Interviewer: The target is quinol monooxygenase from Actinomycetes: MATIVSATWIAIEGHEGTVAESLQSLVEATHAEPGNLVYEVYVDDAEPRVFRIFEKYVDDDAFQAHIDSPHFSEYGTLGAIPHLEGRERRTFRAL

The starting antibody Fv is: VH: EVQLVESGGGLVQPGRSLRLSCAASGFTFSENPMHWVRQAPGKGLEWVSGIGASGKRIDYADSVKGRFTISRDNAKNSLYLQMNSLRAEDTALYYCAKPSFEDGPPPSITFYWGQGTLVTVSS VL: DIQMTQSPSSLSASVGDRVTITCRASQSVDNDLNWFQHKPGKAPKLLIYGASSLQSGVPSRFSGSGSGTDFTLTISSLQPEDFATYYCQQYFNFLRWTFGQGTKLEIK

A model of the two together, with the target as the first chain:
């Protein structure tokens, strides 16, 4: 069963550029994961500090592999997340 | 050099109020989220509250929600904790703290802590 | 709230021993986990950030591993100065942290 994730990352004021750069690299690397089906990042038109991330993986193991990846460590854990002041994650299943 | 200096601790009776301050220097305070962490005697570290850089995003530990108010004054480089309806279990050394992030290969994180201010709630 | 459960709550070991401390989160925190060393009368000292990254100036005998819900701090060869209490700390929701209950390490 596919694992569907919606995430919101809110950058610290003035850190939007750093978060955006890290997310661009994370998108590129995540698309190379064999278990990733979708990884798309959007910036809120009204609030450039707000990034929305839509993710889809073949299963929970594939999602865990994404979190465990060197690129998630480099661009996520170390690159973007220190520059956030808010995040939220919801998981879904297909209807 | 990053410095965090807490003040305002003291001895206070249960049910009373106290306001803690943390004076910050050595970094751009208005671009940094801030936190309060406490340690009761003989106990572990307990996160108390966090506040976003602009002061608009705030969160509290369940144990203090409704009684404590975190705030900041970016013009004065100061963080505050208003503690109302104090209880004996609020007795602790209170730290202000911030993570600090360095961009570079490799990127690194460190934490800055003040020396703490002691709050004793006792009759 | 995300609960962080450390094990063991205390242990005694000899200089030179390999020591392992575990931390379990009640839900996934990805890699957003720090390890701190805390000695009486001093501020907590960051050892490991992002689950496995060694902080600058921390001896290489310290290492961290794990992701998701299960994390481990290892001291490969215990030294006398390692007497302290160790805490894991999650920061998955950036403004809301949780510390584990602590593990007190006593040197025999």
């Amino acid at each position: 069963m596919a694992t569907i994730v919606s995430a919101t990352w809110i950058a610290i004021e003035g850190h939007e550029g750093t978060v955006a750069e890290s997310l661009q690299s994370l998108v590129e690397a995540t698309h190379a994961e064999p278990g990733n089906l979708v990884y798309e990042v959007y910036v809120d038109d009204a609030e450039p500090r707000v990034f929305r991330i839509f993710e889809k993986y073949v299963d929970d193991d594939a999602f865990q592999a994404h979190i465990d990846s060197p690129h998630f460590s480099e661009y996520g854990t170390l690159g973007a997340i220190p520059h956030l002041e808010g995040r939220e994650r919801r998981t879904f299943r297909a209807l | 050099e990053v410095q965090l200096v807490e003040s305002g601790g003291g001895l206070v009776q249960p049910g009373r109020s106290l306001r803690l301050s943390c004076a910050a220097s050595g970094f751009t305070f208005s671009e940094n989220p801030m936190h309060w962490v406490r340690q009761a005697p003989g106990k572990g570290l307990e996160w108390v509250s966090g506040i976003g850089a602009s002061g608009k995003r705030i969160d509290y530990a369940d144990s203090v929600k409704g009684r404590f108010t975190i705030s900041r004054d970016n013009a004065k480089n100061s963080l505050y904790l208003q503690m109302n309806s104090l209880r004996a279990e609020d007795t602790a050394l209170y730290y202000c703290a911030k993570p600090s992030f360095e961009d570079g290969p490799p990127p690194s994180i460190t934490f800055y802590w003040g020396q703490g201010t002691l709050v004793t709630v006792s009759s | 709230d995300i609960q962080m459960t450390q094990s063991p709550s205390s242990l005694s070991a000899s200089v030179g021993d390999r020591v392992t401390i575990t931390c379990r989160a009640s839900q996934s925190v990805d890699n957003d986990l720090n390890w701190f060393q805390h000695k009486p009368g001093k501020a907590p000292k960051l050892l490991i950030y992002g689950a496995s990254s060694l902080q600058s100036g921390v001896p290489s005998r310290f290492s961290g591993s794990g992701s998701g819900t299960d994390f481990t701090l290892t001291i490969s060869s215990l030294q006398p100065e390692d007497f302290a209490t160790y805490y894991c700390q999650q920061y998955f929701n950036f403004l809301r942290w949780t510390f584990g209950q602590g593990t007190k390490l006593e040197i025999k």

Where do they meet?

Designer: Numbering each chain sequentially, the heavy chain covers target loops around Ile12 and Pro82 and reaches strand residue Glu85. The light chain meets the target's helical Ile67, Thr77 and Leu78 and strand residues Arg87 and Arg89. Nothing here is measured; structures and outcomes alike are computed.

Interviewer: Heavy-chain Ala53 hydrogen-bonds through its backbone to target Glu85, light-chain Asp32 salt-bridges target Arg87, and light-chain Gly50 grazes target Thr77. Suppose A53F, D32E and G50R are introduced. What happens to binding?

Designer: It probably weakens sharply. No reliable pose emerges, so the three enlargements cannot be judged separately.

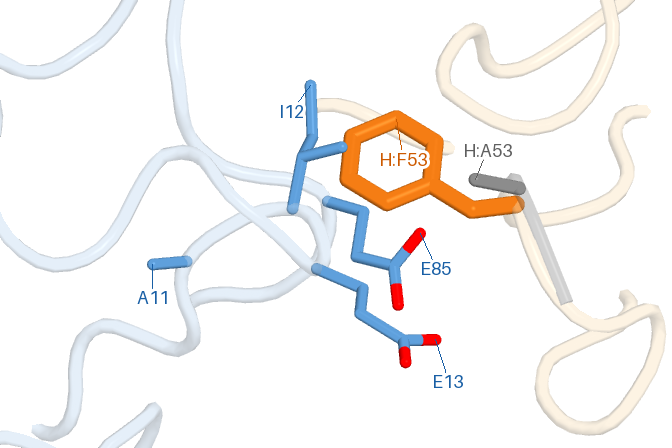
Heavy-chain A53F overlaid on the parent pose, old side chain gray and new orange, with target Ile12 and Glu85 blue. Only one of the repeated predictions is pictured each time, with dashes for its possible hydrogen bonds; a bond that most other predictions lack is treated as absent in the text.

Interviewer: Heavy-chain Glu31 brushes the target's Ile12 loop, heavy-chain Phe101 rests on target Pro82 and His83, and light-chain Asn31 hydrogen-bonds to target Ile67 and Thr77. Would E31D, F101W and N31I make binding worse or better?

Designer: Far worse, by prediction. The pose is uncertain, leaving the cause open.

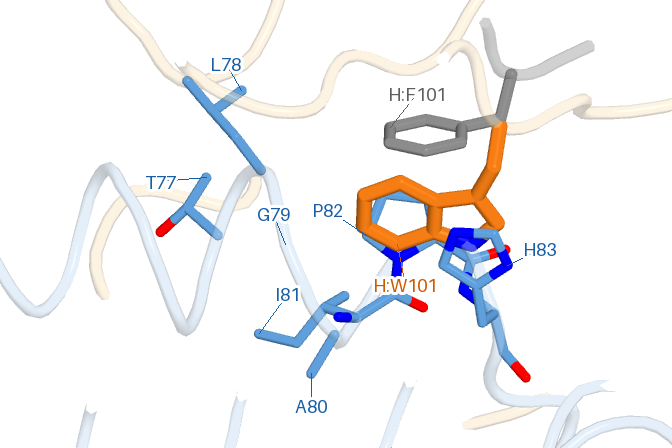
Heavy-chain F101W overlaid on the parent pose, near target Pro82 and His83.

Interviewer: Does light-chain G50S alone, where CDR-L2 grazes target Thr77, compromise binding relative to the parent sequence?

Designer: No, predicted binding roughly matches it. Serine only skims target Thr77 and Leu78, apparently adding little, so glycine stays.

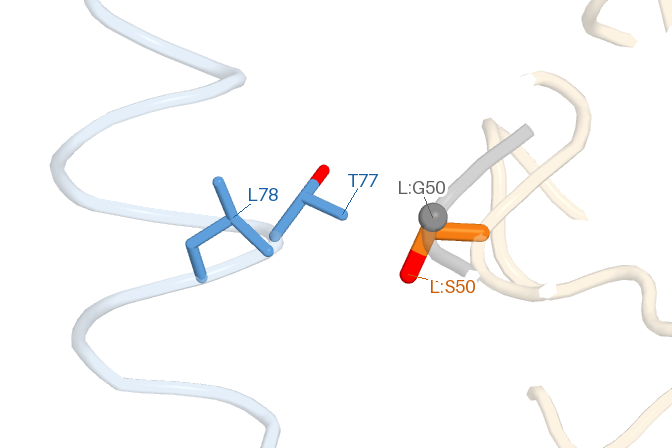
Light-chain G50S beside target Thr77 and Leu78.

Interviewer: Heavy-chain Asp103 brushes target His83, light-chain Tyr91 brushes target Ile81, and light-chain Phe92 lies against target Arg87 and Arg89. Do D103L, Y91L and F92I cost us anything?

Designer: Yes, much of the predicted binding, with no dependable pose. Losing two aromatic rings may matter, but this step isolates neither.

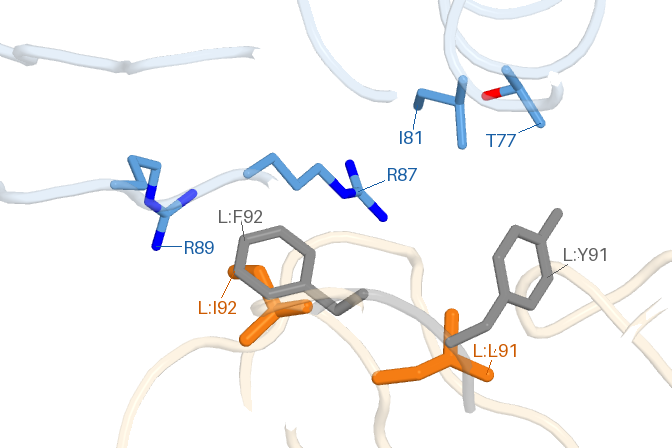
Light-chain F92I and Y91L with target Ile81, Arg87 and Arg89.

Interviewer: Take heavy-chain A53N, at the bond to target Glu85, with light-chain N31S and F92Q, at the contacts with target Thr77 and the arginines. Is their effect on affinity enhancing, neutral or detrimental?

Designer: Strongly detrimental, as modelled. Several contacts are at risk together, and no trustworthy pose shows which gives way.

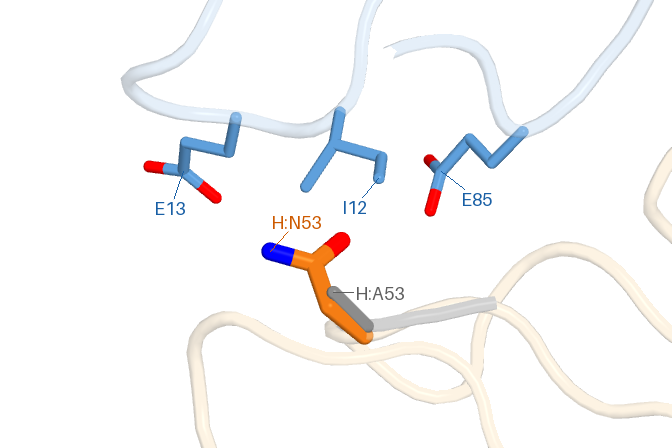
Heavy-chain A53N overlaid on the parent pose, near target Glu13 and Glu85.

Interviewer: Heavy-chain Lys56, in CDR-H2, has no lasting target contact. Suppose it becomes serine, K56S. What happens?

Designer: Binding likely improves, and this becomes the parent sequence. Serine lightly touches target Arg49, so the gain may come from removing a positive charge near another.

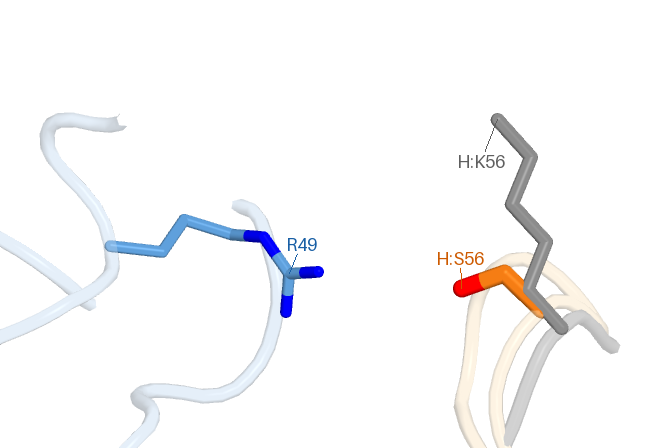
Heavy-chain K56S beside target Arg49.

Interviewer: In the light chain, Ser28 grazes target Arg89, framework Tyr49 rests on target Leu78, and Phe92 lies against both target arginines, its backbone now bonding to Arg87. Would S28V, Y49H and F92Y be worse or better?

Designer: Much worse, the prediction says. Without a credible pose, no single mutation takes the blame.

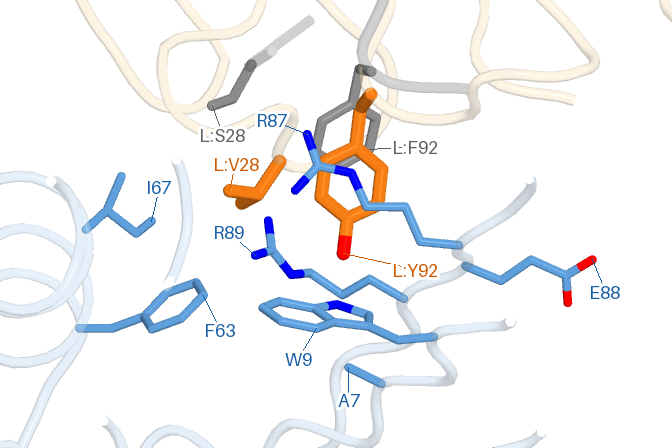
Light-chain F92Y and S28V with target Ile67, Arg87 and Arg89.

Interviewer: Light-chain Asp32, in CDR-L1, salt-bridges target Arg87. Does D32N compromise binding?

Designer: Yes, predicted binding falls severely, and the pose becomes uncertain. Asparagine has similar size but no charge, suggesting the charge pairing matters.

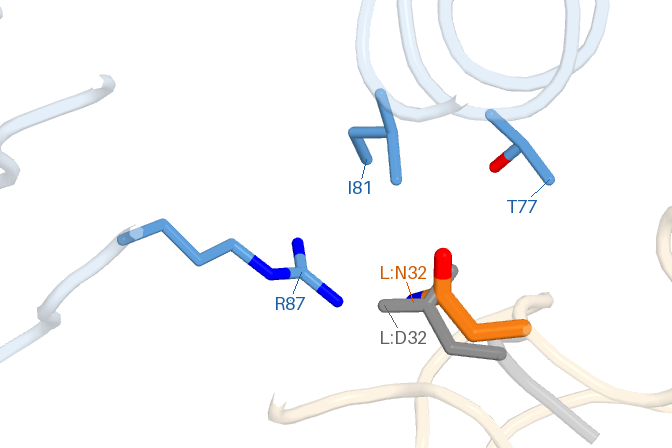
Light-chain D32N with target Ile81 and Arg87.

Interviewer: Heavy-chain Glu31, in CDR-H1, skims target Ile12, Glu13 and His15. Does E31R cost anything?

Designer: No cost; predicted binding holds. Arginine hydrogen-bonds to the backbone of target Gly14, and its own backbone bonds to target His15. These contacts bring no clear gain, so glutamate stays.

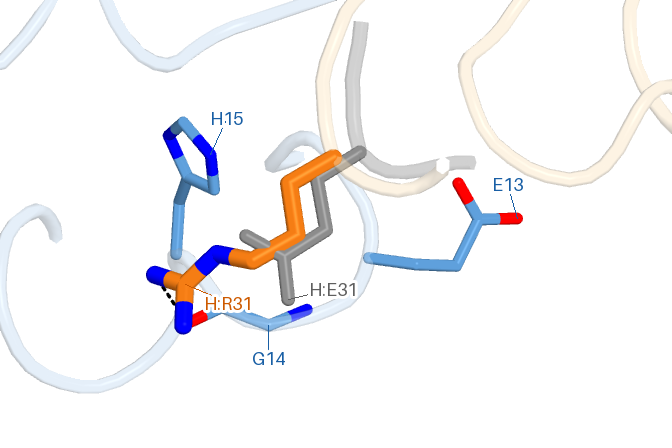
Heavy-chain E31R with target Glu13, Gly14 and His15.

Interviewer: Light-chain Asn31 hydrogen-bonds to target Thr77 and the backbone of Ile67. How would you classify N31D?

Designer: Highly detrimental in the prediction, with no settled pose. Aspartate cannot donate hydrogen bonds as the amide does, and nearby target Asp68 may repel it.

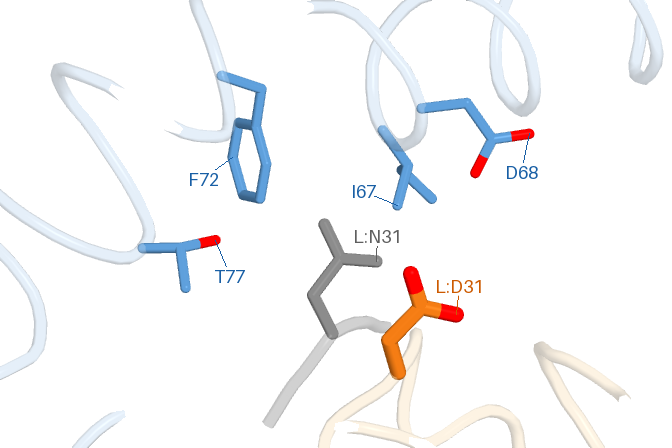
Light-chain N31D with target Ile67, Asp68 and Thr77.

Interviewer: Light-chain Phe94, in CDR-L3, covers target Ile81 and Leu84 through Arg87. Suppose F94L is introduced. What happens?

Designer: Binding likely improves, and the mutation is kept. Leucine retains target Leu84 through Arg87 but loses Ile81, while heavy-chain Arg57 loses target Ile10. The contacts don't explain the gain; perhaps a smaller side chain fits more easily.

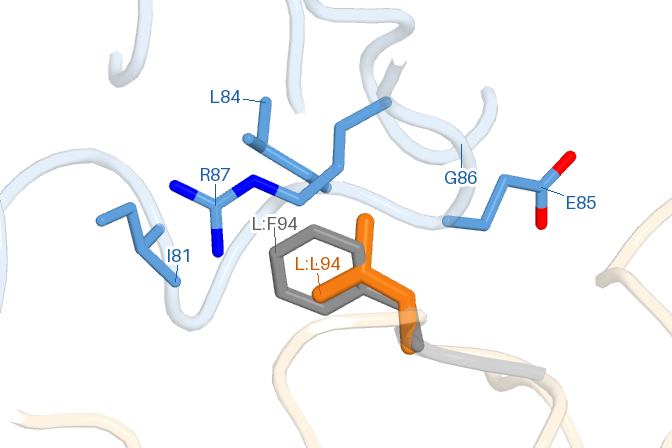
Light-chain F94L with target Ile81 and Leu84 through Arg87.

Interviewer: Light-chain Leu94 now covers that stretch, heavy-chain Glu31 still skims its loop, and heavy-chain Pro99 has no stable target contact. Hypothetically, would L94P, E31R and P99L be worse or better?

Designer: Better, as computed, and all three enter the parent sequence. Proline covers the same stretch, and arginine bonds to target Gly14 and His15, also nestling against Gly14. Heavy-chain Leu99 finds no steady contact, and light-chain Phe92 loses its backbone bond to target Arg87. E31R alone was neutral earlier, and the credit here cannot be divided.

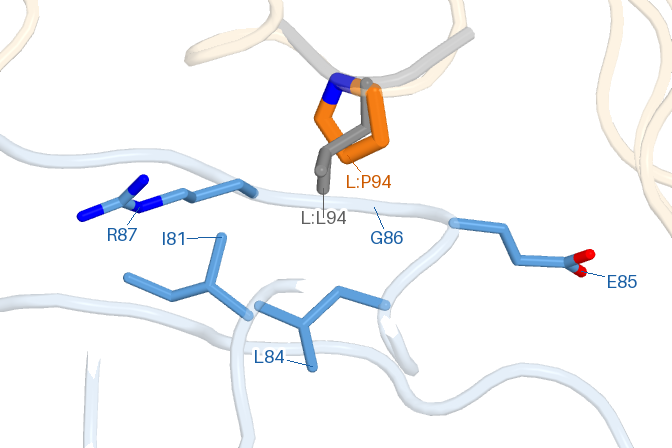
Light-chain L94P with target Leu84 through Arg87.

Interviewer: Heavy-chain Ala53, in CDR-H2, still has its backbone bond to target Glu85. Does A53F alone compromise binding?

Designer: Yes, a large loss is expected. No reliable pose remains; the ring plausibly crowds a place where the backbone must approach closely.

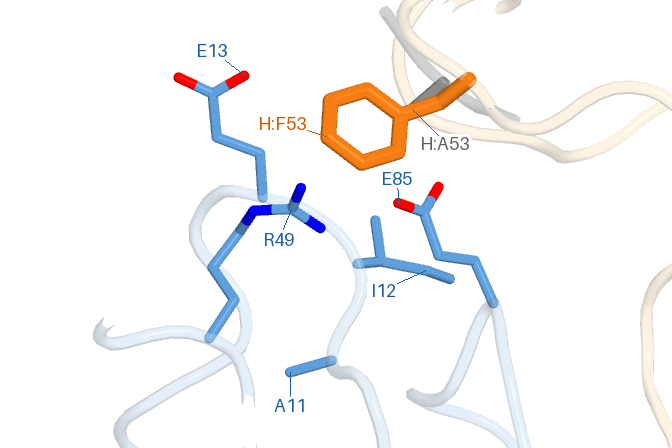
Heavy-chain A53F with target Ile12, Arg49 and Glu85.

Interviewer: Light-chain Phe92 rests against target Arg87 and Arg89. Does F92L cost us anything?

Designer: Yes, predicted binding drops steeply. Leucine merely grazes Arg87, and heavy-chain Arg31 loses its packing against target Gly14. A flat ring probably suits the arginines' planar ends better than a branched chain.

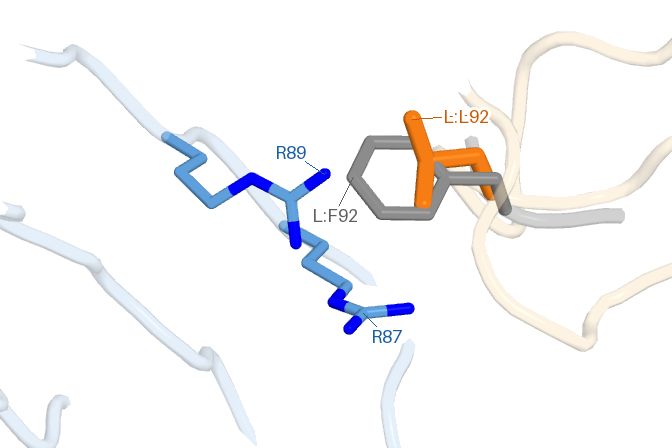
Light-chain F92L with target Arg87 and Arg89.

Interviewer: Heavy-chain Arg31 bonds to target Gly14 and His15, heavy-chain Ser54 bonds to target Glu13, and light-chain Leu95 leans on target Glu85. Classify R31G, S54R and L95F together.

Designer: Strongly detrimental to predicted affinity. Lost hydrogen bonds or added bulk could contribute, but the pose is too uncertain to say.

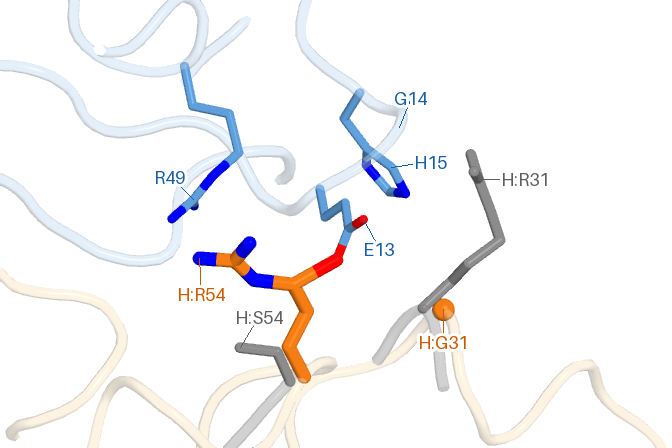
Heavy-chain R31G and S54R with target Glu13, Gly14, His15 and Arg49.

Interviewer: Which design is best overall?

Designer: The one carrying heavy-chain E31R, K56S and P99L with light-chain F94P. Its interface is confidently modelled, and it is predicted to bind far better than the start: VH: EVQLVESGGGLVQPGRSLRLSCAASGFTFSRNPMHWVRQAPGKGLEWVSGIGASGSRIDYADSVKGRFTISRDNAKNSLYLQMNSLRAEDTALYYCAKLSFEDGPPPSITFYWGQGTLVTVSS VL: DIQMTQSPSSLSASVGDRVTITCRASQSVDNDLNWFQHKPGKAPKLLIYGASSLQSGVPSRFSGSGSGTDFTLTISSLQPEDFATYYCQQYFNPLRWTFGQGTKLEIK

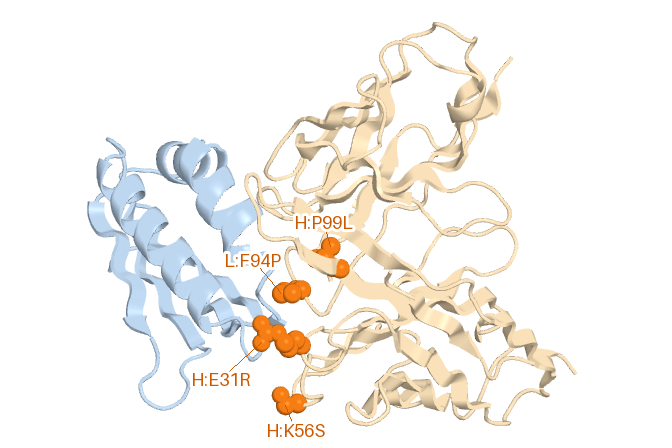
The final complex, target pale blue and binder pale orange, with side chains that differ from the start as orange spheres.

Interviewer: What does this target want from a binder?

Designer: The predictions favor meeting target Arg87 and Arg89 with negative charge and an aromatic ring: light-chain Asp32 and Phe92, alongside the untested Asp30. They also favor light-chain Asn31's amide beside target Ile67 and Thr77, and leucine or, in combination, proline at light-chain 94.

In the heavy chain, they favor small Ala53 by target Glu85 and uncharged Ser56 near target Arg49, while Phe101, Pro107 and Ile109 supply nonpolar packing against target His83, Leu78 and Pro82. They discourage a bulky ring at heavy-chain 53 and, in the light chain, neutralizing Asp32, making Asn31 acidic or removing Phe92's ring.